Nanobody designs against a GlcG/HbpS family protein from Sodalis

The target is a GlcG/HbpS family heme-binding protein from Sodalis, possibly a single domain of it: MWDKNASPIARYTLNDKAAIHMVADIIEAISADPATSGLAAAIVGAGGELVAFGAHHSCPPLPRLLAQRKAYTALMLRRSTRIVQEDVRSGSLDMSVLNDPRLLPMPGGEPVFINGTVVGAIGISGLTAEKDIELAHYWAAQFS

The starting nanobody, numbered sequentially along its chain, is: EVQLVESGGGLVQAGGSLRLSCVASGITIDGLVFAWYRQPPGNERDWVATIGAYSIFYADSVKGRFTVSRDNAKNTLYLQMNSLEPEDTATYYCWDLAREIWGQGTLVTVSS

In silico complex, binder last:
């Protein structure tokens, strides 16, 4: 039985200003190494909405899109996209059944948890898979 | 050659304060991302704080007691540590995120 007088439920998401500042810092940090600087970074909130995005000017078009999909995937599946990739390869997860073209089983996405609740996620793309994973993990941990 | 050199560690009574310095050479720190880490005796390195051009982050255990800052004119990062507790005893390191370069560390001992 539905209660018409029930209060709405509050839900936590990432602070939008903090997310924008973090993307700026991610880009500034990478520009200090001109030899390898072609990355993109995306941050999504608790509903999967894009909150912040930035890319180094040398980042090709594709990683700019992949960073966003990595962040979205990490949020929606509530786990590192490295783990998502492992689940797909092992057959324990079938991405086609989820029927969401934004999902991407590619490492470099990390969820952000505060007190055990996922409040957003970060995606990094454009470097090696190892480096994308390392940076996504590092910066996601800063929100905690 | 890029180097980070920490200083300012020492012995301090509980409740006291210290300011650590990290002097960079071979790079200009303006706009770059650095972190402070600490390694308690017999334990692994723990993250303390991150300072970027636009953001500063602190570990929960030090929030409100420690302040990180930078002085671009002196090419130096600082960690101001207040209300020190024996649990803050550690070797403190500064770290350059982009180059993954560590300083050699400075020992802080907090006595009860």

All structures and binding effects here are computed predictions that experiments would have to confirm.

Round 1 makes the CDR2 swaps G52N/S55R. The binder's Gly52 grazes the target's Asp25, while Ser55 hydrogen bonds to that aspartate through both backbone and side chain. Predicted affinity decreases sharply, and no reliable complex emerges. Arginine could in principle pair with Asp25, but this spot may be too tight for the larger side chains.

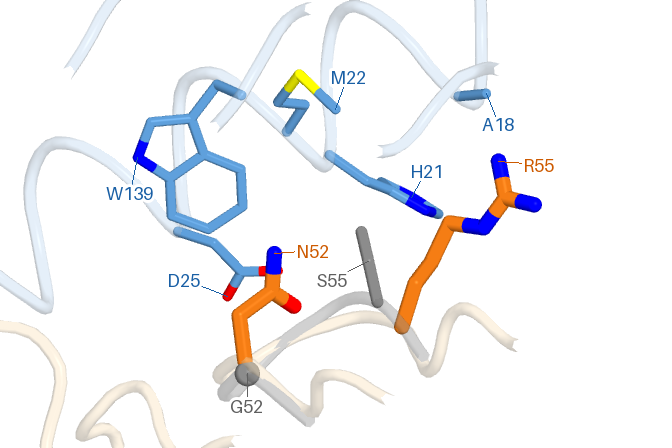
G52N/S55R near target His21, Met22 and Asp25, overlaid on the earlier pose, with old side chains gray, new ones orange and target residues blue. In every panel, a dashed line is a polar contact in that particular model; a bond that most other predictions lack is treated as absent in the text.

Round 2 tries V33I/A53Y. Val33, in CDR1, rests against the target's Asp25, Ala29 and Trp139, and the backbone of CDR2's Ala53 bonds to Asp25. Computed binding falls steeply, leaving the placement uncertain. Both swaps add bulk around the same target helix, and either might crowd it.

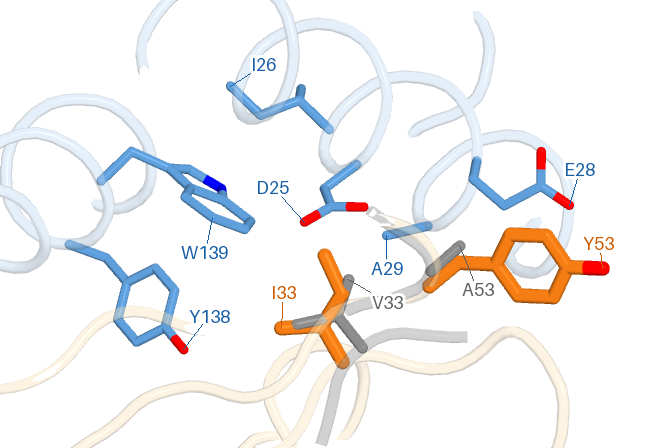
V33I/A53Y with target Asp25, Glu28, Ala29 and Trp139.

Round 3 pairs Y54V/S55R. The binder's Tyr54 lies across target His21, Ala24, Asp25 and Glu28, and like Ser55 it bonds to Asp25 through its backbone. This is a far poorer predicted binder, with no dependable binding mode. Losing the broad ring and losing the serine hydroxyl are both plausible causes.

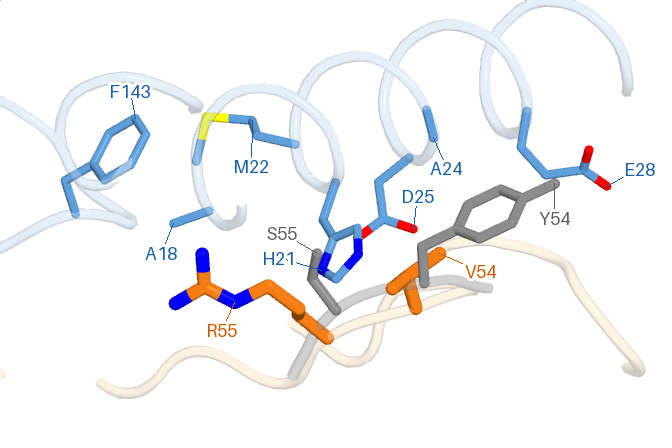
Y54V/S55R with target His21, Ala24, Asp25 and Glu28.

Round 4 brings G52E/F57Y to CDR2, where Gly52 skims target Asp25 and Phe57 contacts Met22 and Gln142. The pair is expected to hurt badly, and the nanobody finds no convincing position. A glutamate beside Asp25 could cause repulsion as well as crowding, though the tyrosine's effect cannot be separated out.

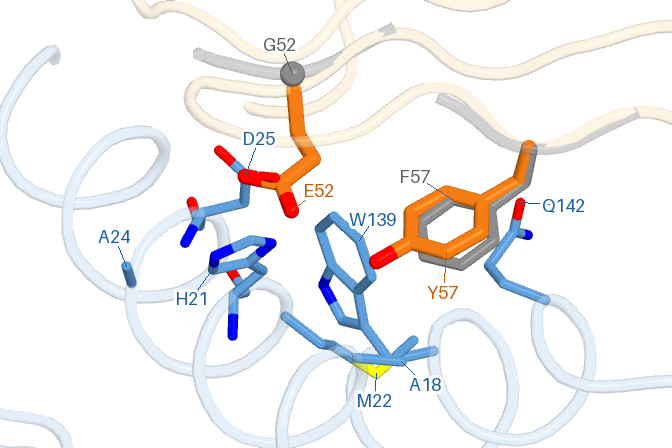
G52E/F57Y overlaid on the earlier pose, near target Met22, Asp25 and Gln142.

Round 5, V33W/Y54Q, replaces the valine facing target Ala29 and Trp139 and the ring covering His21 and Ala24. The modelled interface deteriorates severely, to the point that its geometry cannot be trusted. Tryptophan may not fit the valine's space, and flexible glutamine offers less flat surface than tyrosine.

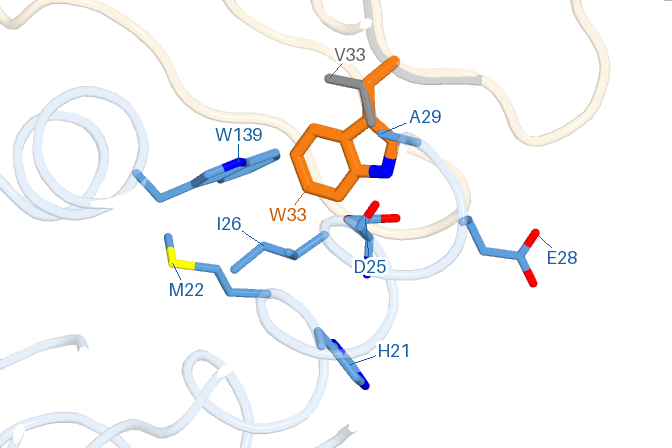
V33W overlaid on the earlier pose, among target Asp25, Ala29 and Trp139.

Round 6 changes two CDR2 aromatics with Y54W/F57I. Tyr54 spans the target helix from His21 to Glu28, and Phe57 meets Met22 and Gln142. Predicted affinity drops heavily, with no credible docking. Both replacements are hydrophobic, which suggests that shape matters at one or both sites.

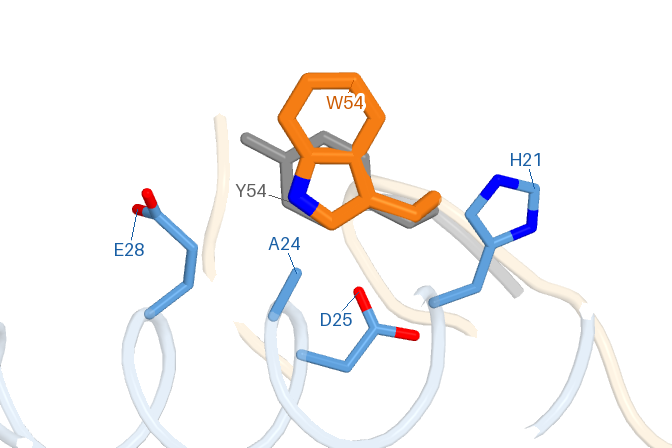
Y54W beside target His21, Ala24, Asp25 and Glu28.

Round 7 combines G31K/L32K/A53P. In CDR1, Gly31 and Leu32 only brush the target's Glu28 and Ala32 respectively, while Ala53 has its backbone bond to Asp25. Computed binding is essentially unchanged, so the starting design remains the incumbent. Lys31 hardly reaches Glu28, Lys32 makes no lasting contact, and Pro53 leans on Glu28 but lacks the amide hydrogen to donate to Asp25. These positions seem fairly tolerant.

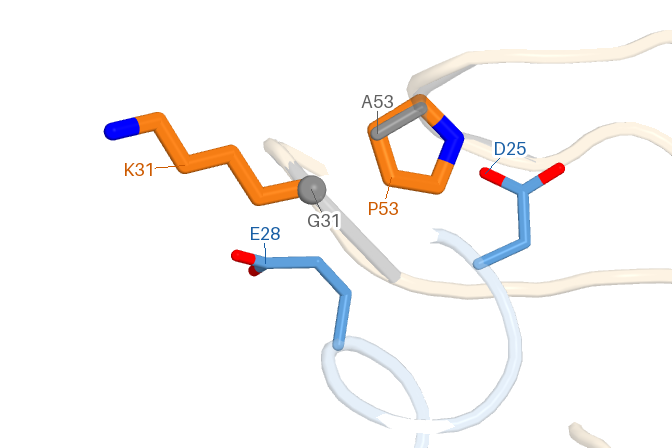
A53P and G31K near target Asp25 and Glu28.

Round 8 tests Y54F/A98V. Tyr54 covers target His21, Ala24, Asp25 and Glu28, whereas Ala98, in CDR3, has only a glancing contact with Ala29. The modelled interface improves, and this design becomes the incumbent. Phe54 keeps the tyrosine's contacts, so the hydroxyl looks dispensable, and Val98 sits against target Ala29 and Asp33. The binder's Leu32, Thr50 and Leu97 also gain contact with Ala29, Trp139 and Leu135 respectively. Fuller packing around position 98 is a likely explanation, although neither swap is tested alone.

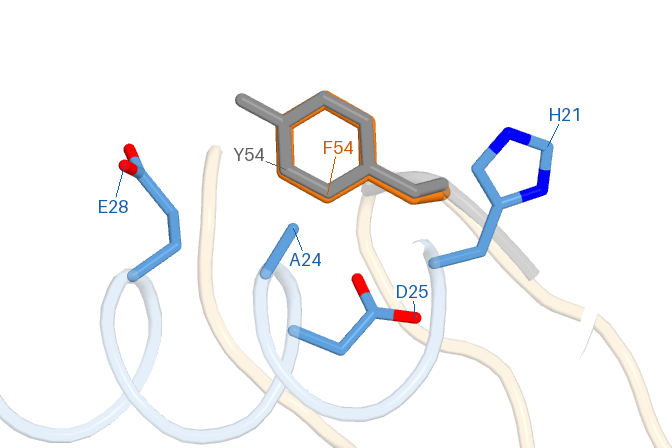
Y54F against target His21, Ala24, Asp25 and Glu28.

Round 9 applies G31R/T50F. Gly31 lightly touches target Glu28 and Ala29, while Thr50, in CDR2, hydrogen bonds to Tyr138 and Gln142 and nestles against Trp139. Computed binding goes far down, and the complex is poorly defined. Since position 31 has accepted a long basic residue before, suspicion falls on Phe50, which adds bulk and cannot make the threonine's side-chain bonds.

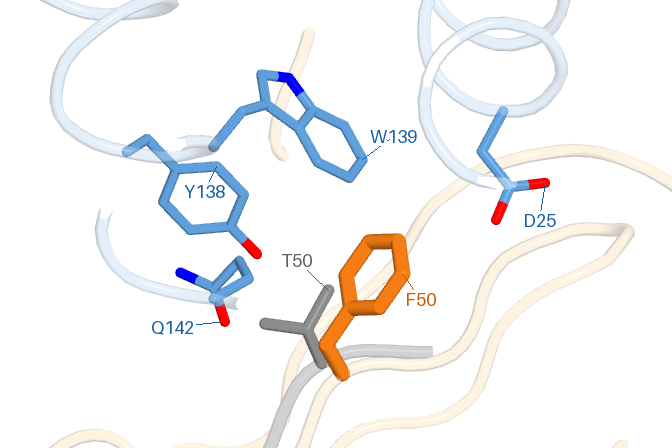
T50F with target Tyr138, Trp139 and Gln142.

Round 10 is G31Y/L32A/V98A. Gly31 lies at the edge of target Glu28 and Ala29, Leu32 contacts Ala29, and Val98 contacts Ala29 and Asp33. The result is a poorer predicted binder that sits differently on the target. Tyr31 now hydrogen bonds to Glu134 and meets Leu135 and Tyr138, Ala32 of the binder grazes Tyr138, and Ala98 moves to Asp25. Thr50 loses Trp139 and Leu97 loses Leu135, so the new contacts apparently fail to repay those given up.

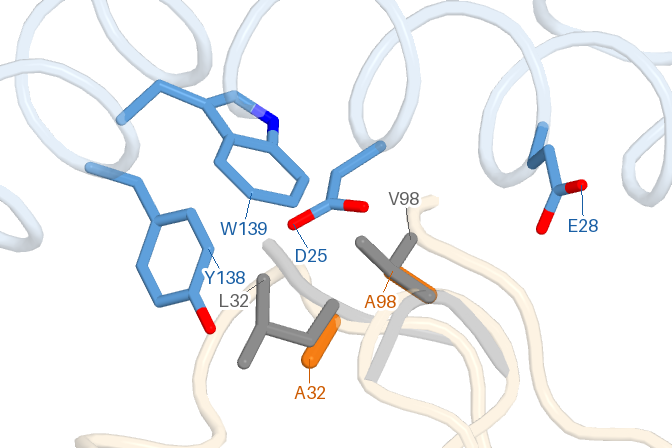
V98A and L32A near target Asp25, Glu28, Tyr138 and Trp139, with the old binder overlaid on the new pose.

Round 11 introduces G52A/V98Q, at the glycine skimming target Asp25 and the valine against Ala29 and Asp33. Predicted affinity increases, and both swaps enter the incumbent. Ala52 presses on Asp25, and Gln98 hydrogen bonds to target Thr36. Nearby, Leu32 gains target Asp33 and Phe57 gains Trp139, while Ala53 trades its Asp25 bond for contact with Glu28. Val33 loses Ala29 and Thr50 loses Trp139. A methyl may fill a gap at position 52 too small for asparagine or glutamate, but the new bond from Gln98 could matter as much.

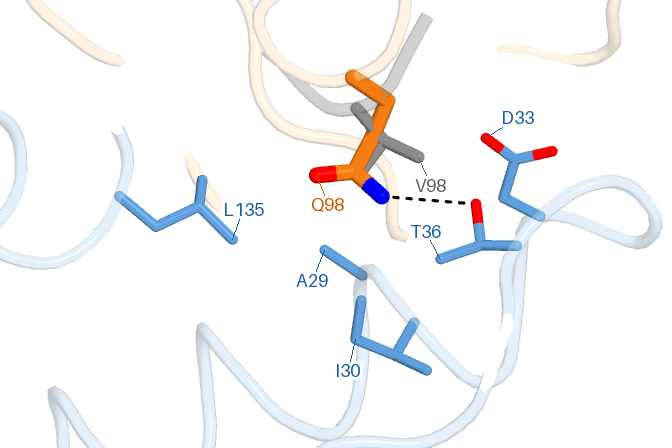
V98Q with target Ala29, Asp33 and Thr36.

Round 12 makes V33I/S55R, where Val33 touches target Trp139 and Ser55 bonds to Asp25. The modelled interface deteriorates drastically, and no trustworthy arrangement is found. Each swap has now accompanied large predicted losses with different partners, which casts doubt on both without isolating either.

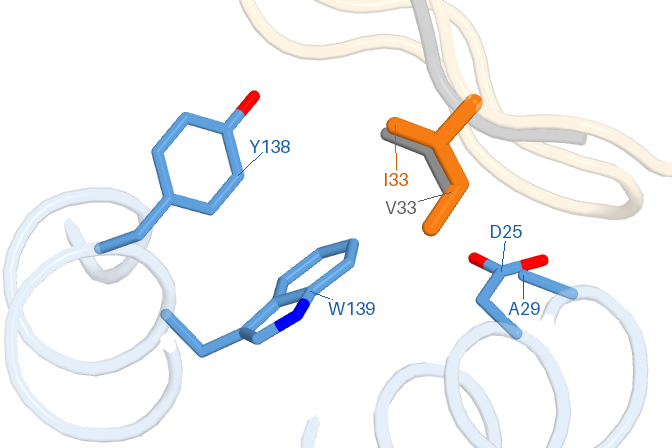
V33I near target Asp25, Ala29, Tyr138 and Trp139.

Round 13 turns to CDR3 with W95I/E100K. Trp95 rests on target Tyr138, and Glu100 forms a salt bridge with Lys131 while lying close to Glu134. These swaps are expected to hurt greatly, and the binding mode is unresolved. Lysine might suit Glu134, but it would face a like charge in Lys131, and isoleucine gives up the aromatic contact.

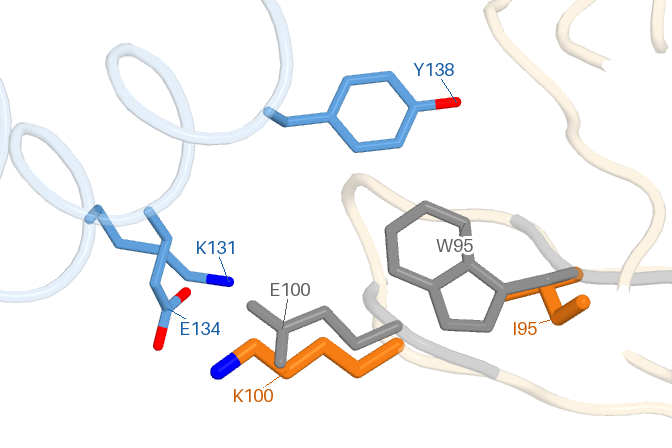
W95I/E100K overlaid on the earlier pose, with target Lys131, Glu134 and Tyr138.

Round 14 tries G31T/L97S. Gly31 has faint contacts with target Glu28, Ala29 and Ala32, and Leu97, in CDR3, sits among Leu135, Tyr138 and Trp139. Computed binding plunges, with no well-supported complex. A small polar serine would leave that hydrophobic patch poorly covered, which is the likelier cause.

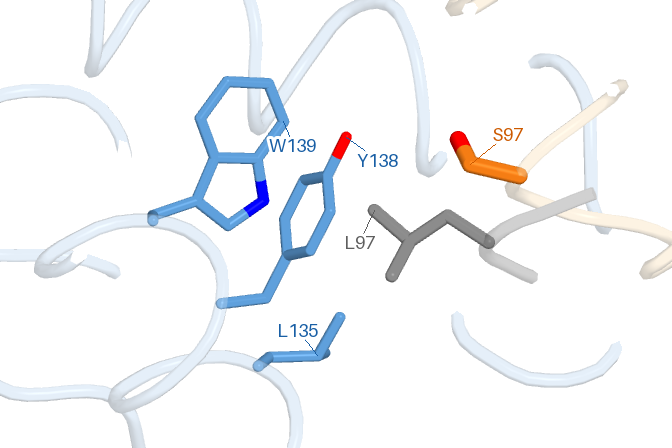
L97S facing target Leu135, Tyr138 and Trp139.

Round 15 combines A53K/F54Y/Q98Y. Ala53 contacts target Glu28, Phe54 lies over Ala24, Asp25 and Glu28, and Gln98 bonds to Thr36. This is a better predicted binder and takes over as the incumbent. Lys53 keeps Glu28 and regains the backbone bond to Asp25, and Tyr54 reaches His21 while leaving Glu28. Tyr98 exchanges the Thr36 bond for contact with Ala29, Ile30 and Leu135, as Leu32 loses target Asp33 and Phe57 loses Trp139. A ring bridging nonpolar residues on two helices plausibly helps, as may a lysine near acidic ones, but the credit cannot be divided.

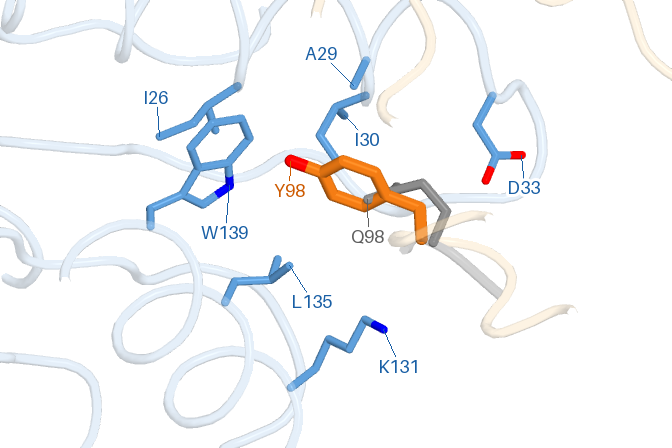
Q98Y among target Ala29, Ile30 and Leu135.

Round 16 tests G31P/V33P/A52L. Gly31 now shares a backbone-to-backbone hydrogen bond with target Ala29, Val33 touches Trp139, and Ala52 touches Asp25. Predicted affinity decreases steeply, and the nanobody cannot be placed with confidence. The prolines may distort CDR1, and leucine probably exceeds the room at position 52.

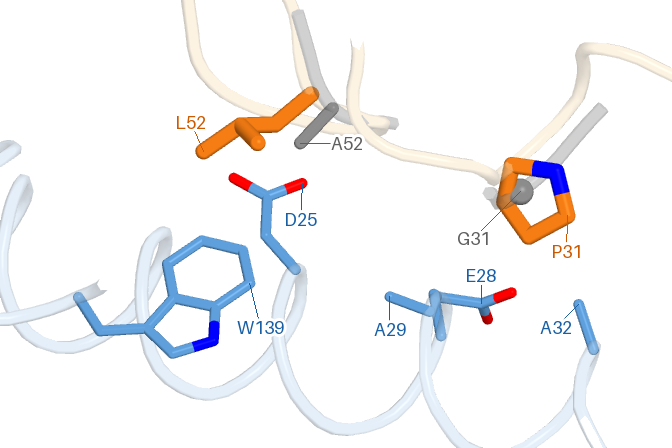
G31P and A52L near target Asp25, Glu28 and Ala29.

Round 17 makes Y54H/S55T. Tyr54 covers target His21, Ala24 and Asp25, and both it and Ser55 bond to Asp25. Computed binding goes down, so the incumbent stays. His54 adds a side-chain bond to Asp25 but loses Ala24, while Thr55 keeps the serine's bonds and touches His21. Lys53 gains a salt bridge with Glu28 and loses its backbone bond to Asp25. The contacts do not clearly explain the decline, though the smaller ring may cover the helix less well.

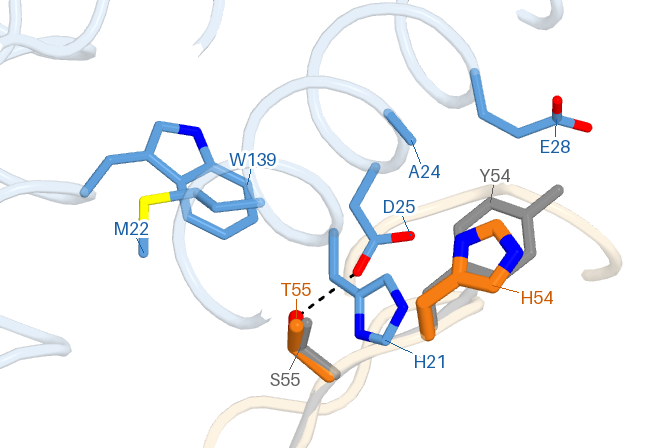
Y54H/S55T with target His21, Ala24, Asp25 and Glu28.

The best design overall is that of round 15, a far better predicted binder than the start, with a confidently modelled interface. Its net changes are G52A/A53K/A98Y, and its sequence is: EVQLVESGGGLVQAGGSLRLSCVASGITIDGLVFAWYRQPPGNERDWVATIAKYSIFYADSVKGRFTVSRDNAKNTLYLQMNSLEPEDTATYYCWDLYREIWGQGTLVTVSS

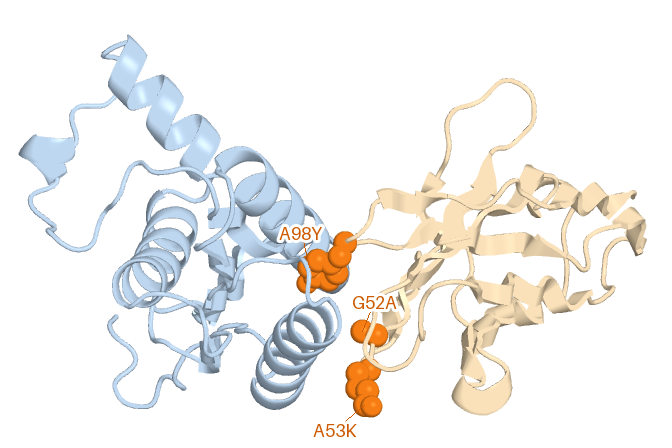
The final complex, target pale blue and binder pale orange, with side chains that differ from the start as orange spheres.

The predictions favor a binder that grips the target's Asp25 with CDR2 and covers the hydrophobic patch of Leu135, Tyr138 and Trp139 with CDR3. Around Asp25 they favor alanine at binder position 52, backbone hydrogen bonds from 53 to 55, tyrosine or phenylalanine at 54, and serine at 55. Lysine at 53 suits the neighboring Glu28. On the other helix, the favored design keeps Val33 against Trp139, Thr50 bonded to Tyr138 and Gln142, Trp47 and Phe57 against Gln142, and Trp95 and Leu97 on the hydrophobic patch. Position 98 accepts varied side chains, with tyrosine best placed to span Ala29, Ile30 and Leu135. At the rim, Arg99 pairs with target Asp33 and Glu100 with Lys131.

The predictions argue against anything larger than alanine at 52, arginine at 55, replacing Val33, a bulky ring at 50, a small polar residue at 97, and reversing the charge at 100. Each of these was tried only alongside other swaps, so the warnings are inferences, firmest at positions 33, 52 and 55, where the pattern recurs.